The binder covers a mostly helical surface on a CSN8/PSMD8/EIF3K domain-containing protein from Pentapetalae, where acidic, basic and nonpolar side chains lie close together. The binder is a 77-residue miniprotein. Every structure and change in binding described here comes from computation, not experiment.

Target: MDFGRLTEALASKSYDKIADICDDLMLQAAAEGIAYKDEWPYAIHFLGYFYVDDINSARFLWKSIPSTIKENRPELVAIWKIGQKLWVRDHRGVYEAIHELDWCQEVQGLLAAFSGKSL

Starting binder: MSKDQKDILKEFLESMAKDLKKVGSGSPLLEAMLRQAFEMVLNFMKDDDDDEDEVPLYIAYYYKLGNKALNIAERRQ

Modelled complex:
């Protein structure tokens, strides 16, 4: 799959566009029958939803992830814990969940922007 | 979600899919995206692991996917 649109948006810090770009790519991949789920940028997609406060869509993204992927990628469980706290408006829990893990560099920028906007 | 709520949601989704199909007639990509959106929401209904899921939340998600399909098709021209 071509993630050029997503990479460009991250590089330009256009964080308000991340969720929409990911949604475009996912719907088109699914409609074309492309097996995208093993290589999908789930953490970025989740954070894009958090940034625009679309937690309902984040819930459906979580429901869509195969259990085998969830079991093999513990960082996804950590990302979804943030979503769970946002869903119930537990802002203290959000802060604690963010600080439970060391995040990779590409995630840190979006996570910092989300935190500054929401907290 | 109760079985009565699932029936209401399914009937609503089928009605919306029918209306959106009329808008997208002649566009294979639009039709494929709308069908995929419908099937995705139906599949979530079958996996009832979360008691907090309600009909309005599923409808909102389906509406978002449908609008996205329309926007993608318009950009394709």
């Amino acid at each position: 799959m071509d993630f050029g649109r997503l990479t460009e948006a991250l590089a330009s810090k256009s964080y308000d566009k991340i969720a929409d770009i990911c949604d475009d790519l996912m719907l088109q991949a699914a409609a074309e029958g492309i097996a995208y789920k093993d290589e999908w940028p789930y953490a970025i997609h989740f954070l894009g939803y958090f940034y625009v406060d679309d937690i309902n869509s984040a819930r459906f993204l979580w429901k869509s992830i195969p259990s085998t992927i969830k079991e093999n990628r513990p960082e996804l469980v950590a990302i979804w814990k943030i979503g769970q706290k946002l869903w119930v408006r537990d802002h203290r829990g959000v802060y604690e969940a963010i600080h439970e893990l060391d995040w990779c560099q590409e995630v840190q920028g979006l996570l910092a922007a989300f935190s500054g906007k929401s907290l | 979600m109760s079985k009565d709520q699932k029936d209401i949601l399914k009937e609503f989704l089928e009605s919306m899919a029918k209306d959106l199909k009329k808008v997208g007639s002649g566009s294979p990509l639009l039709e494929a995206m709308l069908r995929q959106a419908f099937e995705m929401v139906l599949n979530f209904m079958k996996d009832d692991d979360d008691d907090e899921d309600e009909v309005p939340l599923y409808i909102a998600y389906y509406y978002k996917l449908g609008n996205k399909a329309l926007n993608i098709a318009e950009r394709r021209q």

The binder's second helix rests on target Leu27, Ala30, Ala31 and Phe60, while its third runs from target Trp87 past Phe60 to Asp23 and Asp24. Each candidate is compared with the parent, the best design so far.

With Q36A and K68T, the first candidate is expected to be a stronger binder. In helix 2, Ala36 keeps glutamine's packing on target Ala30 and Ala31. In helix 3, Thr68 still touches target Asp23 and Leu27 but gives up lysine's salt bridges to Asp20 and Asp24, and binder Lys64 loses its bridge to target Asp54. Compact side chains may fit better here, though neither mutation can be credited alone. Both pass into the new parent.

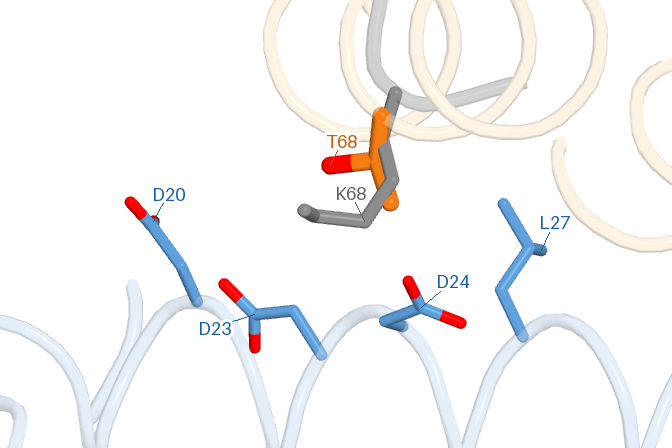
K68T beside target Asp20, Asp23, Asp24 and Leu27, with the old side chain gray, the new one orange and target residues blue. Only one of the repeated predictions is pictured each time, with dashes for its possible hydrogen bonds; the text goes by what most predictions agree on, which may be fewer bonds.

I72R is expected to give a much weaker binder. Ile72, in helix 3, packs against target Asp24 and Gln28, whereas the arginine variant cannot be placed reliably. Despite the nearby acid, this site seems to prefer compact nonpolar bulk to a long charged chain.

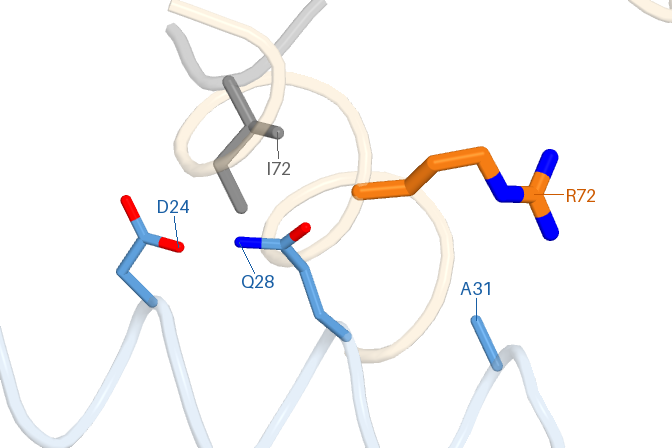
I72R overlaid on the parent's pose, near target Asp24, Gln28 and Ala31.

Pairing Y61I with R75K, both in helix 3, also makes for a much weaker expected binder. The parent's Tyr61 lies against target Ser57 and Phe60, and its Arg75 bridges to target Asp24 while sitting near the like-charged Arg5. The candidate has no dependable pose. Losing the flat ring is a plausible cause, but either mutation could be responsible.

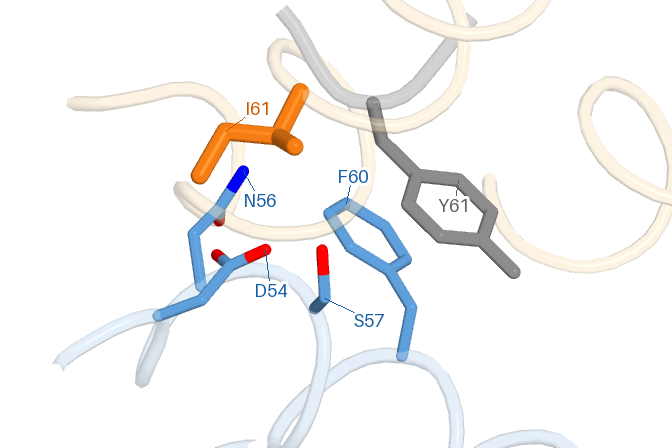
Y61I overlaid on the parent's pose, near target Asp54, Asn56, Ser57 and Phe60.

L57I with I72V is expected to be a far weaker binder. Leu57, in helix 3, packs on target Asn56 and Trp87 and makes a backbone hydrogen bond to Asn56; isoleucine touches only Phe60. Val72 keeps target Asp24 but no longer reaches Gln28. Both changes are chemically conservative, which suggests that exact shape matters at one or both sites.

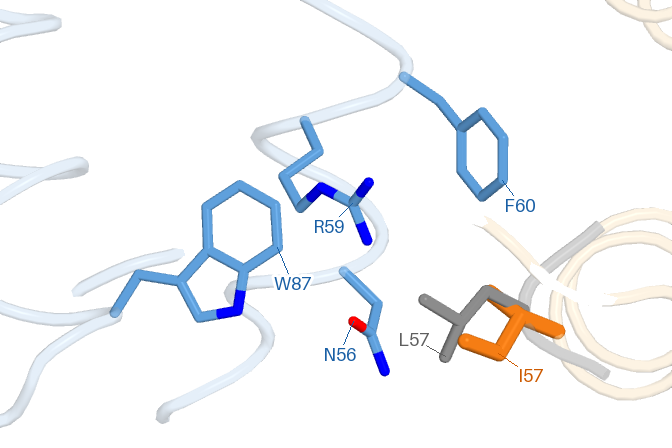
L57I among target Asn56, Arg59, Phe60 and Trp87.

A much weaker binder is expected from A37P plus R75K. Pro37 sits more closely on target Leu27 than alanine did, but proline tends to distort a helix, and Lys75 drops the bridge to target Asp24. Binder Met33 gains contact with target Gln28 as Ile72 and Arg76 lose it, and binder Ala36 leaves target Ala30. Helix 2 may have been disturbed, although the two effects cannot be separated.

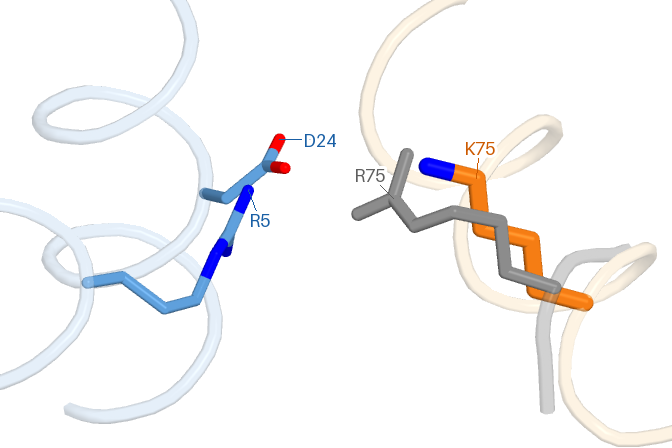
R75K with target Arg5 and Asp24.

The candidate carrying K64A and I72M is expected to be a much weaker binder, and its placement is uncertain. Lys64, in helix 3, forms a salt bridge with target Asp23 and hydrogen bonds with Tyr49 and Ser57, which alanine's methyl group cannot do. Methionine also replaces the branched Ile72 with a floppier chain, so both may contribute.

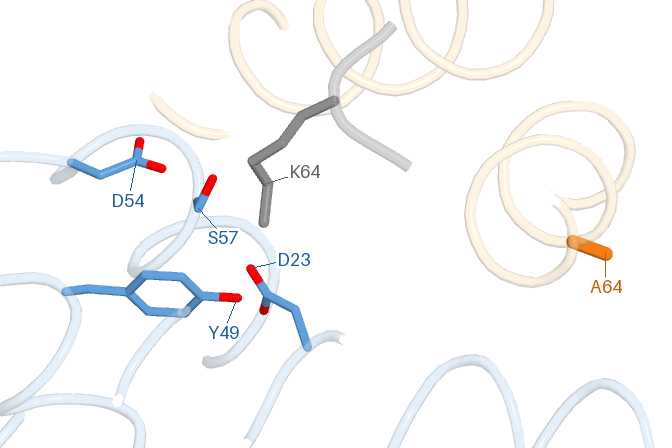
K64A overlaid on the parent's pose, near target Asp23, Tyr49, Asp54 and Ser57.

D50P and Y61F together leave expected binding about the same. Phe61 packs on target Ser57 and Phe60 as tyrosine did, suggesting that the hydroxyl is dispensable. Pro50, in a binder loop, gives up aspartate's bridge to target Arg59 at no evident net cost. The parent stays unchanged.

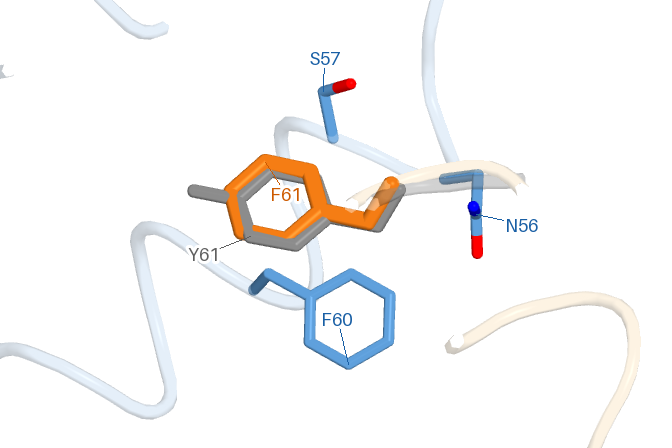
Y61F beside target Asn56, Ser57 and Phe60.

L65F alone yields what is expected to be a far weaker binder. Leu65, in helix 3, only grazes target Leu27, while phenylalanine presses on Asp23, Met26 and Leu27. Binder Asp47 gains a bridge to target Lys63, but binder Lys64 loses both hydrogen bonds and Thr68 leaves target Asp23. The ring probably crowds its neighbors out of position: more contact need not mean a better fit.

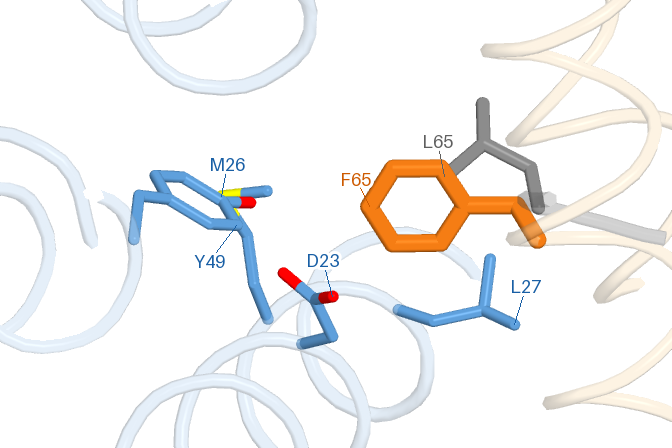
L65F among target Asp23, Met26, Leu27 and Tyr49.

For Y61H with A69L, the expectation is a much weaker binder, with no trustworthy pose. Histidine offers a smaller, more polar ring to target Ser57 and Phe60. Leucine adds bulk where Ala69, also in helix 3, just brushes target Leu27. Poorer ring packing, crowding or both could explain this.

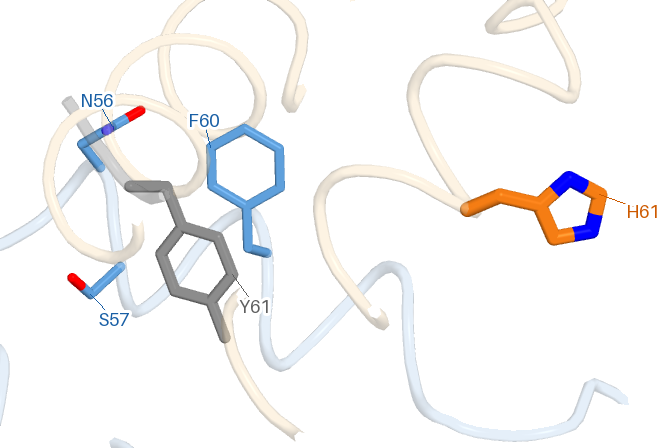
Y61H overlaid on the parent's pose, near target Asn56, Ser57 and Phe60.

F44Q is expected to make a stronger binder. Phe44, in helix 2, packs on target Phe60, Lys63 and Ser64; glutamine keeps the first two. Binder Met40 now reaches target Met26, though binder Lys64 loses its hydrogen bond to target Ser57. A slimmer side chain may let the helix settle more comfortably. This candidate becomes the parent.

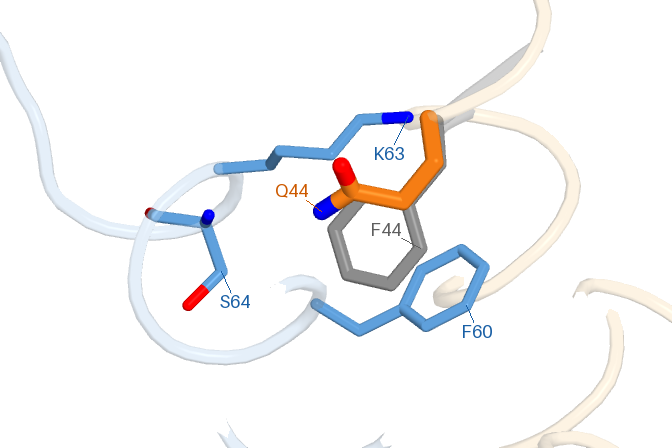
F44Q beside target Phe60, Lys63 and Ser64.

With L57D, a much weaker binder is expected. Leucine's contacts with target Asn56 and Trp87 vanish, and the binder adopts a different pose in which Asp57 hydrogen bonds to the backbone of target Ser67. A small charged group is probably a poor partner for the tryptophan ring.

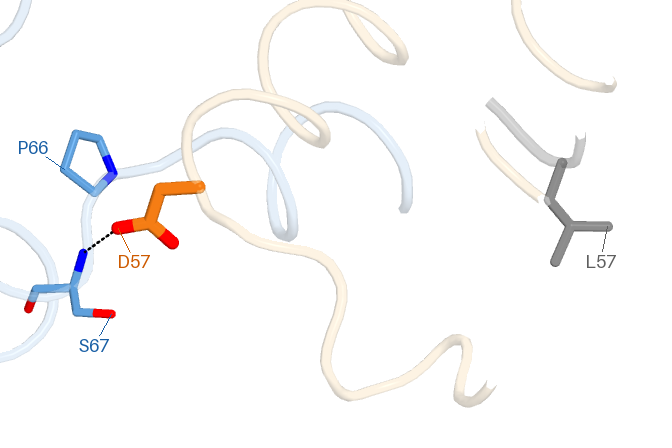
L57D near target Pro66 and Ser67, with the parent overlaid on the new pose.

Combining D53K and L57D is likewise expected to give a far weaker binder. Binder position 53, in helix 3, makes no lasting target contact as either this parent's aspartate or the new lysine. The pose again changes, leaving Asp57 skimming target Pro66 and Ser67. Losing Leu57 is probably explanation enough.

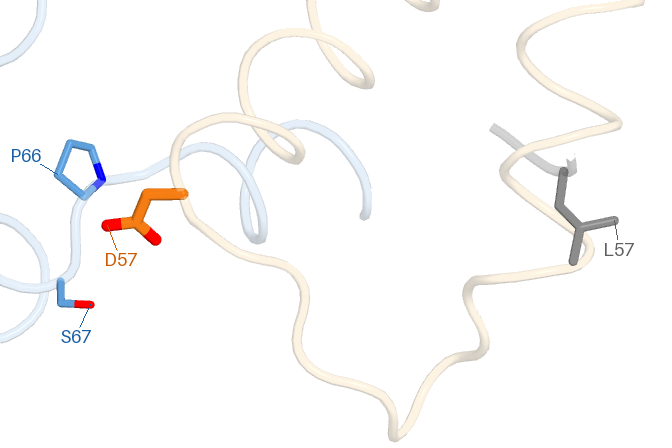
L57D from the D53K pairing near target Pro66 and Ser67, with the parent overlaid on the new pose.

Q44L with D53K is expected to be a stronger binder. Leu44 keeps target Phe60 and Lys63 and regains Ser64, while binder Leu57 adds packing on target Phe60. Leucine plausibly supplies nonpolar surface without the width of a ring. Lys53 has no stable target contact, but an indirect contribution cannot be excluded. Both mutations are carried forward.

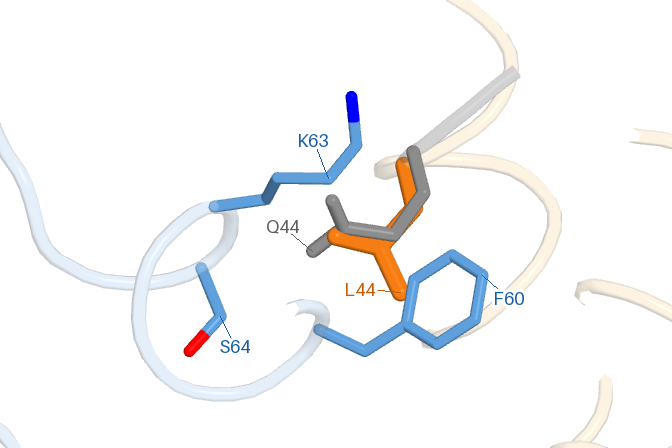
Q44L beside target Phe60, Lys63 and Ser64.

L20A plus M33L produces a much weaker expected binder that cannot be positioned with confidence. Met33, in helix 2, rests on target Leu27, and branched leucine may fit less well. Leu20, in helix 1, has no persistent target contact, so trimming it might instead loosen the binder's own fold.

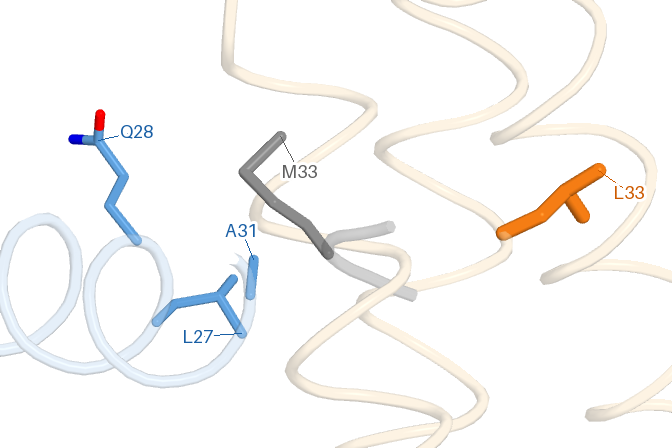
M33L overlaid on the parent's pose, near target Leu27, Gln28 and Ala31.

A far weaker binder is expected when D47I accompanies L57D. The binder loop loses Asp47's bridge to target Lys63. In an altered pose, Asp57 trades leucine's packing on target Asn56, Phe60 and Trp87 for glancing contact with Pro66 and Ser67. Since L57D was damaging alone, this says little about position 47.

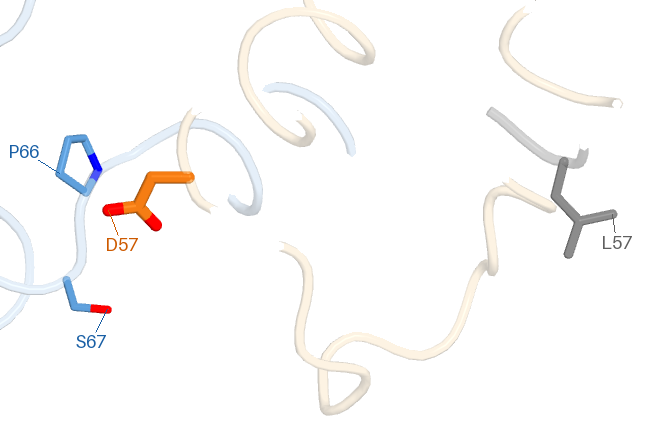
L57D from the D47I pairing near target Pro66 and Ser67, with the parent overlaid on the new pose.

D7E is expected to be a much weaker binder, with no reliable pose. Asp7, in helix 1, does not steadily touch the target, and glutamate keeps its charge. The contacts do not explain the result.

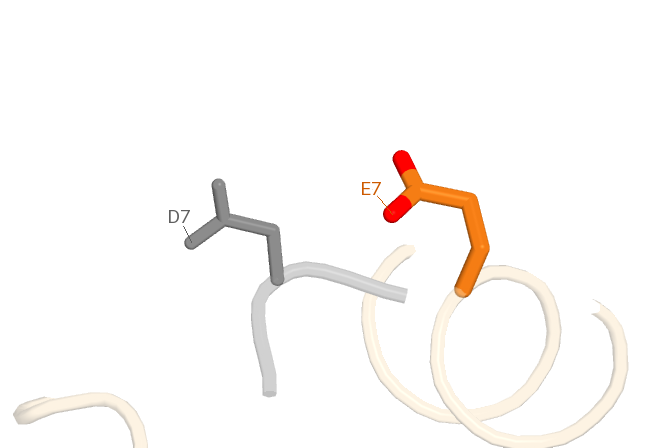
D7E overlaid on the parent's pose, with no target residue close enough to draw.

L42M, too, gives a much weaker expected binder. Neither side chain holds a target contact from this helix 2 position, yet the pose shifts and binder Asp50 loses its bridge to target Arg59. Altered packing within the binder is a possible cause.

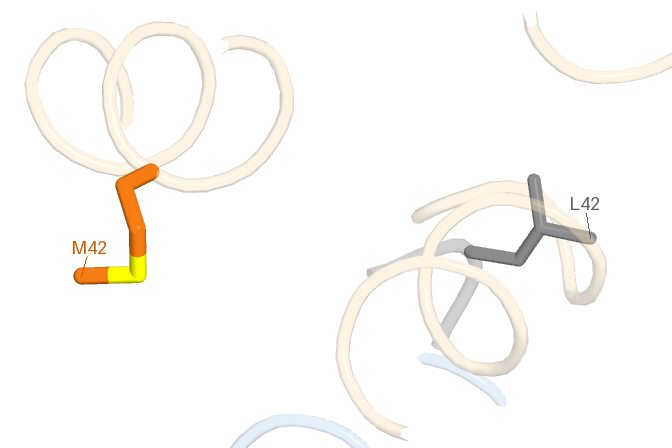
L42M with the parent overlaid on the new pose and no target residue close enough to draw.

The best design overall carries Q36A, F44L, D53K and K68T. It is expected to be a much stronger binder than the starting design, and its interface is predicted with confidence.

Final binder: MSKDQKDILKEFLESMAKDLKKVGSGSPLLEAMLRAAFEMVLNLMKDDDDDEKEVPLYIAYYYKLGNTALNIAERRQ

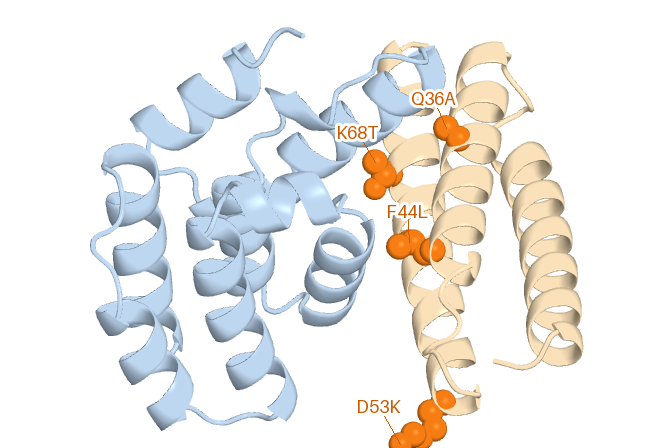
The final complex, with the target pale blue, the binder pale orange and side chains that differ from the start as orange spheres.

The predictions favor a nonpolar cluster around target Phe60: binder Leu57, which also reaches target Trp87, a tyrosine or phenylalanine at 61, the unvaried Tyr58, and something slimmer than phenylalanine at 44, with leucine in the best design. Toward target Leu27 and its neighbors, they favor binder Met33, compact Ala36 and Thr68, and Ile72, although the first three were only tested in paired mutations.

The favored design also matches charges, with binder Lys64 and Arg75 facing target Asp23 and Asp24, and binder Asp47, Asp50 and Glu54 facing target Arg59 and Lys63. Not every salt bridge appears necessary. The predictions argue against aspartate at binder position 57, arginine at 72 and a bulky ring at 65. They also counsel caution with proline in helix 2, and with mild-looking changes at 7 and 42, away from the interface.